# Nanobody recognition of a urease accessory protein

The target is a urease accessory protein from Nitrososphaerota.

Target sequence: MLEVNFPVGNIFLDKEFDDLKNGNFERLKISRIKLEKRILRRKTDRGTDVGLKLDPRVTLRNGDVFEKDDKKIVLEQLPEKVISVRLKTKNMTDVMVLLGHIIGNRHRPISIQREEILFPIQADSEKEIFSKLFSNIITHIEMTIKEQVFYPTSGADLHEH

Starting nanobody, numbered sequentially along the chain: QVQLQESGGGLVQAGGSLRLSCTASGRTSSIYAMGWFRQAPGKDREFVAAIKWKSGTTDNAGSVKGRFTISRDNAKNTVYLQMNSLKPEDTAVYYCAAGKTLRVRDESFYDYWGQGTQVTVSS

Here is the predicted structure of the unmutated complex.
């Protein structure tokens, strides 16, 4: 088992890894929920048995690069089903507030873009459930199911950008 | 195991310049970044500047931006801190540090530290 404790960098943030895409690296695929774990054991796409025993100073992020024994291992966050809710027109603050309230009552994390809210779901049937919950505003929104890597928006993210 | 040796500290008048040097020896192949931190009497140690070893990308604290320049000589495993337009508030012990990550502003990610060199700026 190859043990790693902290990432040396991140493939999306550090240009030191720009040449890695065709190089000698392995992918460690992890669901978003498992990114909160501090101890994990997984095999890479190349079969390497990896033990993650995270240093308290770090949280796992999509694109984190681990290096040990001349191996580079890139953490790859798995895509998941999400509902994308888009506003049909700009400047609909009341609609955005109601969307956030309704989704928050269901204890779902959200990703906030300019005219789009994304939130994760377990099954396609949840779209019908949320359509009913949004019935008072349904004419102002478009709802689609996507599969993508989901990044929750936090209060800190809203203030830093 | 990496050993760091600082040099170049001393006493200088306000508006003057100093150049600090830090030479790394030992098992340096795992080092991703080198940097400088400083600690004034009664204050916490603070980030000054860092350089990412492979790319040469630099990062400077806002308080020294435009006055201090970090550079490297890869052949000598040495980093330099050129300090210009020195002010009395720059008075501190300056520490060289080396780390195994690209998280250059967080002192807790630096694994190796020098003994420090005193810089004193008089008015």
């Amino acid at each position: 088992m190859l043990e790693v404790n902290f990432p040396v960098g991140n493939i999306f943030l550090d240009k030191e890894f720009d040449d890695l895409k065709n190089g000698n690296f392995e992918r460690l695929k992890i669901s978003r929920i498992k990114l909160e774990k501090r101890i994990l054991r997984r095999k890479t796409d190349r079969g390497t048995d990896v033990g993650l025993k995270l240093d308290p100073r770090v949280t796992l992020r999509n694109g984190d690069v681990f290096e040990k024994d001349d191996k580079k291992i890139v953490l790859e966050q798995l895509p998941e089903k999400v509902i994308s809710v888009r506003l049909k027109t700009k400047n609909m603050t009341d609609v955005m507030v109601l969307l956030g309230h309704i989704i928050g009552n269901r204890h779902r994390p959200i990703s906030i873009q300019r005219e789009e809210i994304l939130f994760p779901i377990q099954a396609d049937s949840e779209k019908e459930i949320f359509s009913k919950l949004f019935s008072n505003i349904i004419t102002h929104i478009e709802m689609t199911i996507k599969e993508q890597v989901f990044y929750p928006t936090s209060g800190a993210d809203l203030h830093e950008h | 195991q990496v050993q760091l040796q600082e040099s170049g500290g001393g006493l200088v008048q306000a508006g003057g310049s100093l150049r600090l040097s830090c030479t790394a020896s030992g098992r340096t192949s795992s080092i991703y970044a080198m940097g400088w931190f400083r600690q004034a009497p009664g204050k916490d140690r603070e980030f000054v500047a860092a350089i990412k070893w492979k790319s040469g990308t630099t990062d400077n604290a806002g308080s020294v931006k435009g006055r201090f320049t970090i550079s490297r000589d890869n052949a000598k495993n040495t980093v330099y801190l050129q300090m210009n337009s020195l002010k009395p508030e720059d008075t501190a012990v300056y520490y060289c540090a080396a780390g195994k990550t690209l998280r250059v502003r967080d002192e807790s990610f630096y694994d190796y530290w020098g003994q420090g060199t005193q810089v004193t700026v008089s008015s």

Every structure and binding outcome described here comes from prediction, and none has been measured.

## 1. T101V

The CDR3 mutation T101V is predicted to be strongly deleterious. In the parent, here the starting nanobody, T101 rests against target F6 and V8. Valine is similar in size and might seem well suited to these nonpolar neighbors, yet the variant cannot be placed reliably on the target. The threonine hydroxyl may help shape the loop, but its target contacts do not explain the loss.

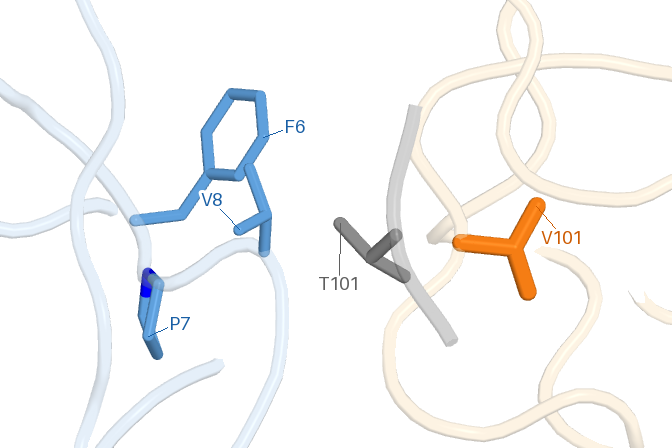
T101V is overlaid on the parent's pose beside target F6, P7 and V8, with the old side chain gray, the new one orange and target residues blue. Here and below, any dashes link polar atoms that lie close in one sampled model; some don't hold up in repeat predictions, and the text doesn't count them.

## 2. L102N and S108A

With L102N and S108A together in CDR3, the design ranks lower than the parent. Binder L102 forms a main-chain hydrogen bond with the backbone of target V8 and lies against G9, D14, E16 and F17. Binder S108 has a backbone hydrogen bond to target R57.

Neither mutation necessarily removes a backbone bond, so altered packing or loop shape is a plausible cause. The variant has no dependable pose, and the two effects cannot be separated.

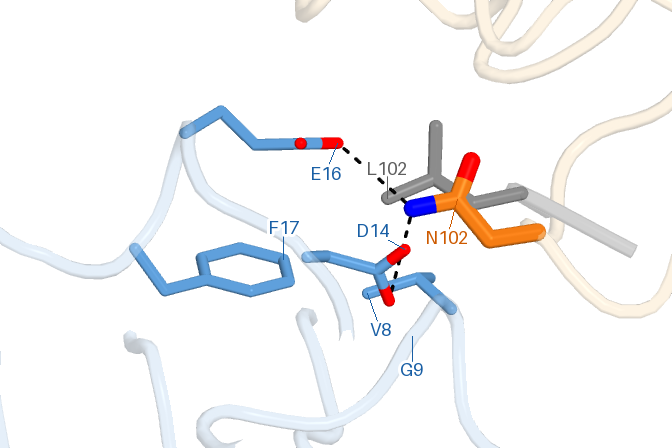
L102N is shown with target V8, G9, D14, E16 and F17.

## 3. Y32W

The calculation strongly disfavors Y32W in CDR1. The parent's tyrosine does two jobs, touching target V8 and hydrogen bonding to target E67. Tryptophan keeps the aromatic character but is bulkier and carries its hydrogen-bond donor elsewhere. No convincing complex emerges, perhaps because the larger ring cannot serve both partners.

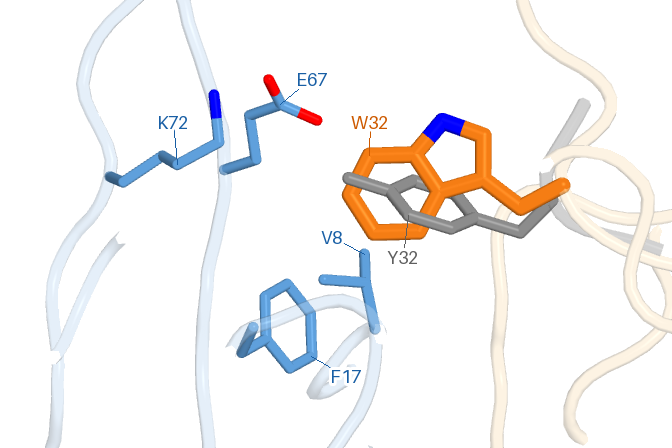
Y32W appears among target V8, F17, E67 and K72.

## 4. L102K and R103W

Predicted binding is greatly reduced by L102K with R103W. Binder R103 sits near target R61, so tryptophan would relieve a pairing of positive charges, although it adds a bulky ring. Lysine puts a charge where leucine meets a mixed target surface of acidic D14 and E16 and nonpolar G9 and F17. The variant's placement is uncertain, and either mutation could be responsible.

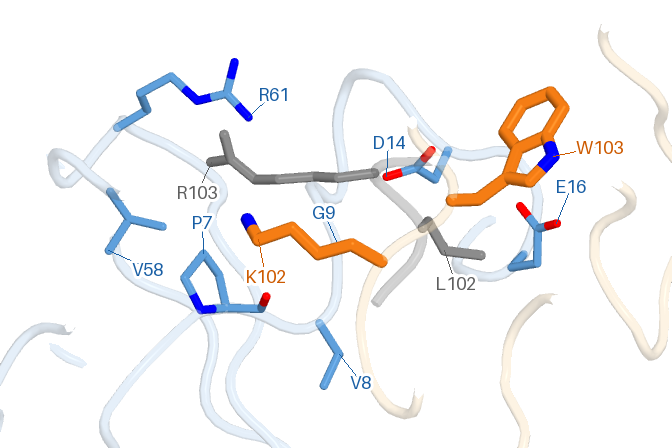
L102K and R103W are overlaid on the parent's pose with target P7, V8, G9, D14, E16, V58 and R61.

## 5. Y32H and L102R

Combining Y32H with L102R gives a design that ranks far lower. Histidine is shorter than tyrosine and may not span target V8 and E67, while arginine again replaces the well-packed leucine with a long cation. Without a reliable pose or separate tests, both explanations remain conjecture.

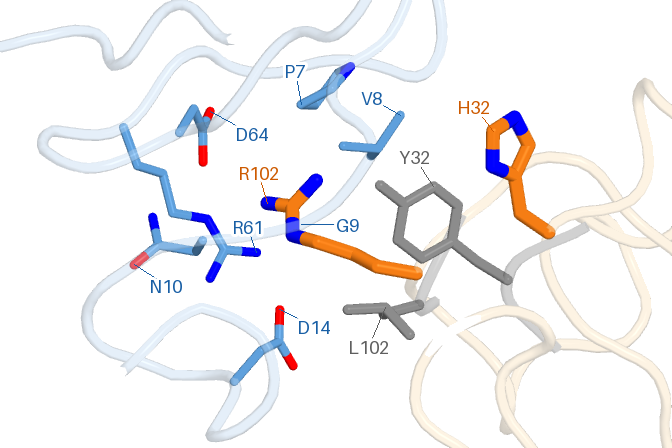
L102R and Y32H are shown with target P7, V8, G9, N10, D14, R61 and D64.

## 6. K54Y

K54Y, in CDR2, is strongly disfavored by the calculation. The parent's lysine only grazes target E16, yet the tyrosine variant finds no well-defined position on the target. So slight a contact does not account for the result. One possibility is that the lysine contributes longer-range attraction to this acidic loop.

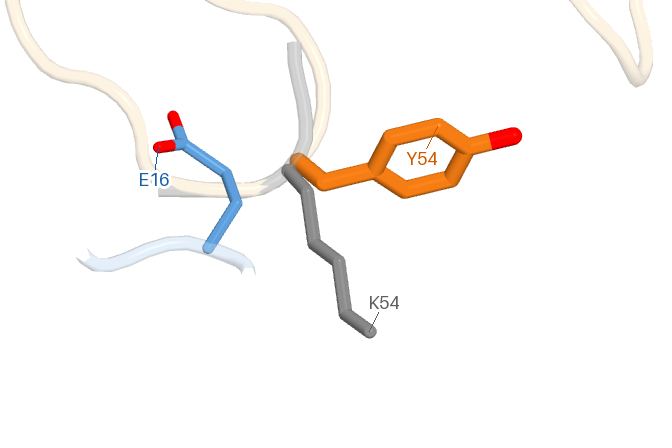
K54Y is laid onto the parent's pose next to target E16.

## 7. Y32W and S108E

The pair Y32W and S108E is predicted to be highly deleterious. A glutamate at binder position 108 could in principle pair with target R57, the serine's hydrogen-bond partner, but there is no trustworthy pose to support this. Y32W alone is already strongly disfavored, so the design says little about S108E except that it offers no rescue.

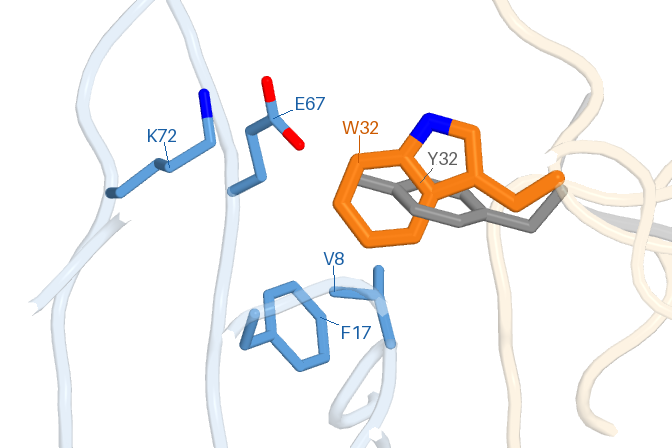
Y32W is drawn beside target V8, F17, E67 and K72.

## 8. T57Q and F109W

Predicted binding is improved by T57Q in CDR2 with F109W in CDR3, and this design becomes the parent. Binder F109 lies against target R57 and V58; the larger tryptophan keeps both and also reaches F6 and D55. Binder position 57 only brushes target K15 before and after.

Elsewhere, binder K54 and S55 gain contacts with target E16, and binder R103 gains a hydrogen bond to the backbone of target P7. The broader aromatic packing is an appealing explanation, but neither mutation is tested alone.

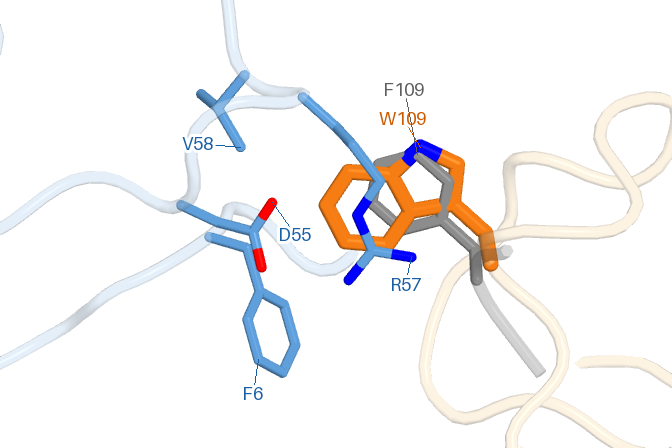
F109W is shown with target F6, D55, R57 and V58.

## 9. Y32R

Y32R is predicted to be beneficial and is carried forward. In the parent, the tyrosine contacts target V8 and F17 and hydrogen bonds to E67. Arginine gives up F17 but retains V8 and forms salt bridges with both E16 and E67. Its aliphatic stem and charged tip appear to suit a nonpolar spot flanked by acids.

CDR2 adjusts as well. Binder Q57 now lies against target K15 and hydrogen bonds to the backbone of L13 and K15, while binder K52 loses its packing against target E16 and binder S55 loses its hydrogen bonds to that residue.

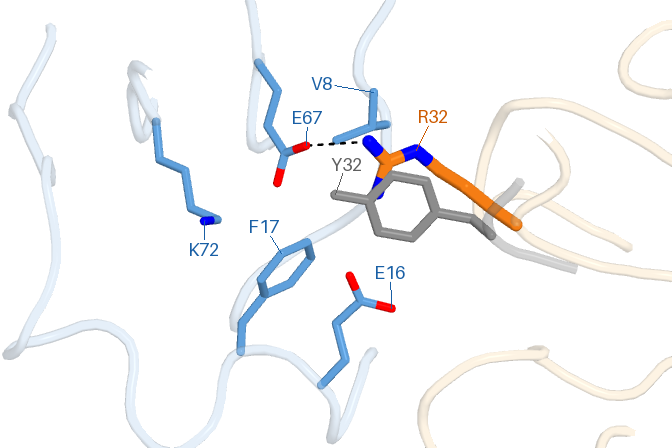
Y32R appears with target V8, E16, F17, E67 and K72.

## 10. R103F

The R103F design ranks higher and becomes the parent. Before the mutation, binder R103 touches target P7, hydrogen bonds to the backbone of T59 and forms a salt bridge with D64, but it also sits close to the positive R61. Phenylalanine instead lies along target P7, V8 and G9.

The gain comes despite the loss of those polar bonds and of one from binder T101 to the backbone of target P7. Relief of charge repulsion, new nonpolar packing or both may outweigh them.

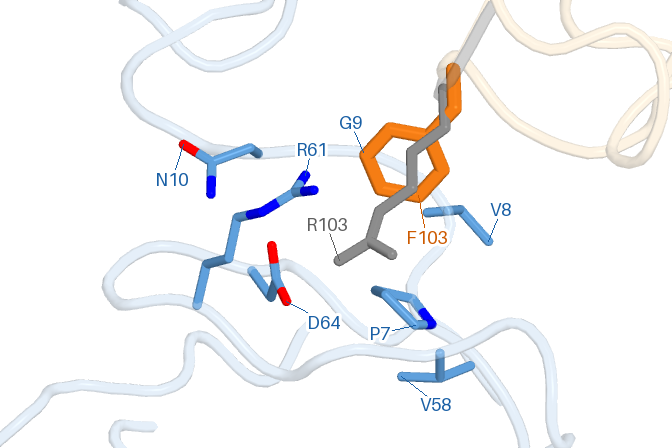
R103F is shown among target P7, V8, G9, N10, V58, R61 and D64.

## 11. S55R

S55R in CDR2 leaves predicted binding essentially unchanged, so the serine stays. Arginine preserves the contact with target E16 and adds a salt bridge to target D19. The cost of desolvating and ordering a flexible side chain may cancel the value of that ion pair.

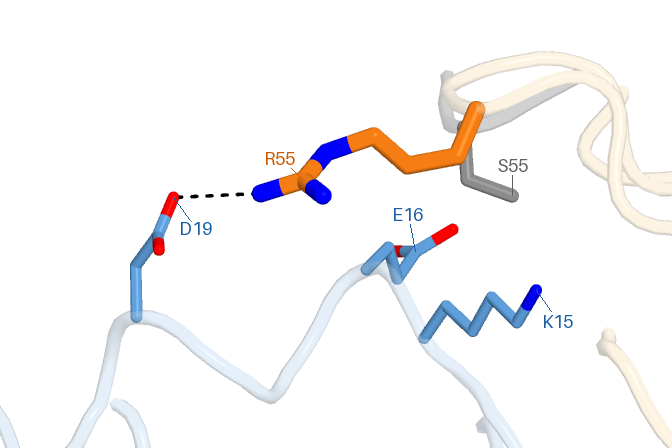
S55R is drawn with target K15, E16 and D19.

## 12. R32P

The calculation disfavors R32P. Proline gives up the packing on target V8 and the salt bridges to E16 and E67, leaving only a glancing contact with E16. Binder K54 and S55 pick up hydrogen bonds to target E16, but these apparently fail to replace what the arginine supplies.

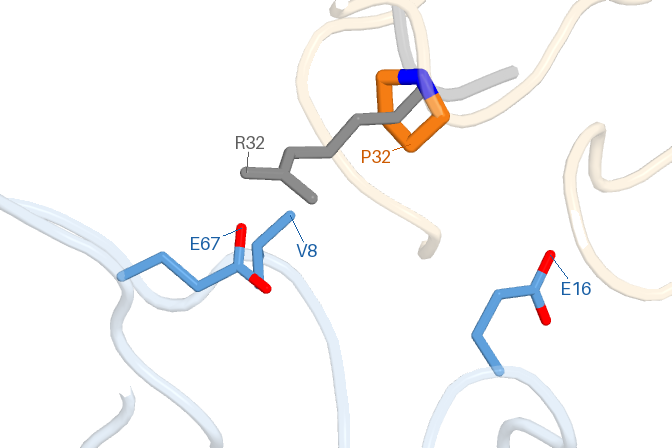
R32P appears beside target V8, E16 and E67.

## 13. F103T

F103T is predicted to be neutral, and the parent keeps its phenylalanine. Threonine makes no persistent target contact in place of the ring's packing on P7, V8 and G9, although binder W109 gains a contact with target D55. This suggests that the benefit of R103F owes more to removing arginine than to adding an aromatic ring.

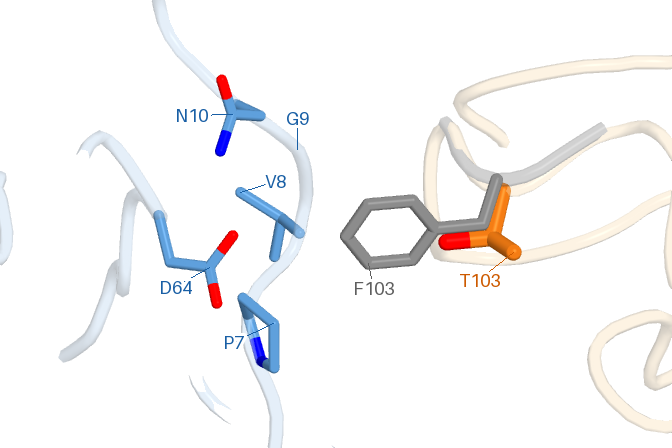
F103T is shown with target P7, V8, G9, N10 and D64.

## 14. R32D

Predicted binding is sharply reduced by R32D, and the variant has no credible pose. The mutation puts a short, negative side chain where arginine bridges target E16 and E67. Attraction probably turns to repulsion, which would explain why aspartate costs more than uncharged proline.

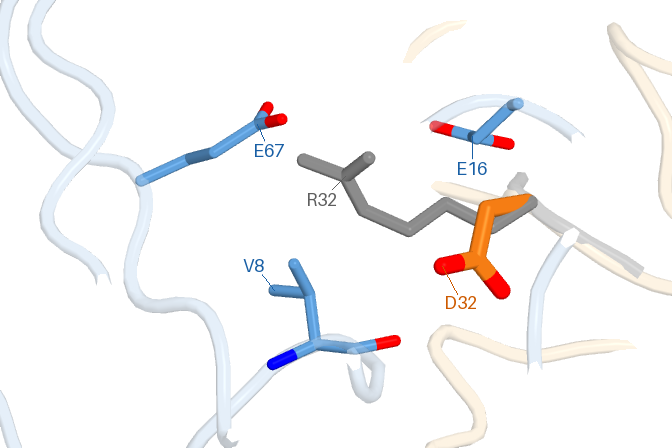
R32D is overlaid on the parent's pose with target V8, E16 and E67.

## 15. L102N

On its own, L102N ranks about level with the parent and is not retained. Asparagine keeps the main-chain bond to target V8 and the contact with D14, trading leucine's other packing for a hydrogen bond to target E16. Binder K54 also gains a salt bridge to that glutamate.

This tolerance might implicate S108A in design 2. However, the parent has since changed, and its added contacts may cushion a mutation that the starting nanobody cannot absorb.

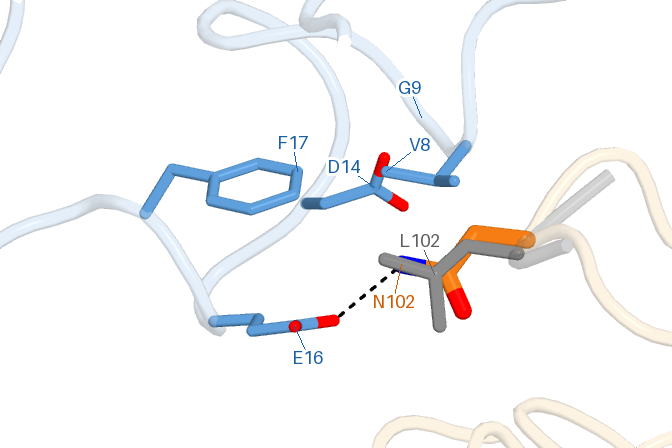
L102N is drawn among target V8, G9, D14, E16 and F17.

## What the target asks of a binder

Design 10 is the best overall. It carries Y32R, T57Q, R103F and F109W, ranks far higher than the starting nanobody and has a confidently predicted interface.

Final sequence: QVQLQESGGGLVQAGGSLRLSCTASGRTSSIRAMGWFRQAPGKDREFVAAIKWKSGQTDNAGSVKGRFTISRDNAKNTVYLQMNSLKPEDTAVYYCAAGKTLFVRDESWYDYWGQGTQVTVSS

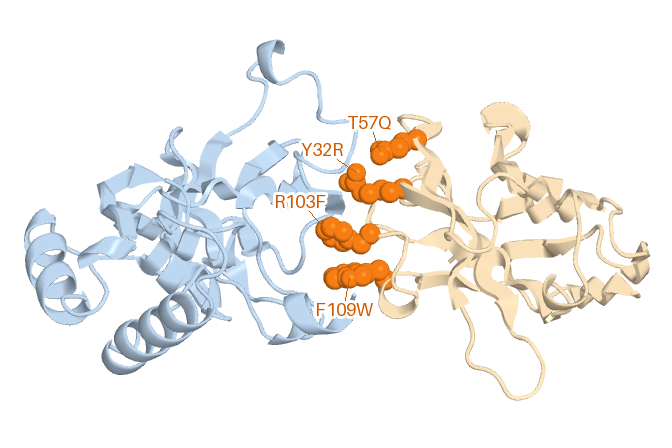
The final complex is shown with the target pale blue, the binder pale orange and side chains that differ from the start as orange spheres.

The predictions favor well-placed positive charge against the target's acidic residues. Arginine is the preferred residue tried at binder position 32, where it spans target E16 and E67 while touching V8. In CDR2, K52 pairs with target D14, K54 and S55 meet target E16, and Q57 bonds to the backbone of the same loop. A further salt bridge from position 55 brings no predicted gain.

Along target F6 to G9, the predictions favor an uncharged CDR3 surface. Threonine is preferred to valine at 101, and either leucine or asparagine at 102 supports the backbone bond to target V8 in the final background. At 103, phenylalanine and threonine serve about equally. Against target R57 and V58, the best design uses the backbone bond of S108 and the broad ring of W109, whose benefit is seen only together with Q57.

The calculations argue against tryptophan, proline or aspartate at 32, tyrosine at 54, valine at 101, and arginine at 103 beside target R61. Long cations at 102 are also suspect, although they are tested only alongside other mutations.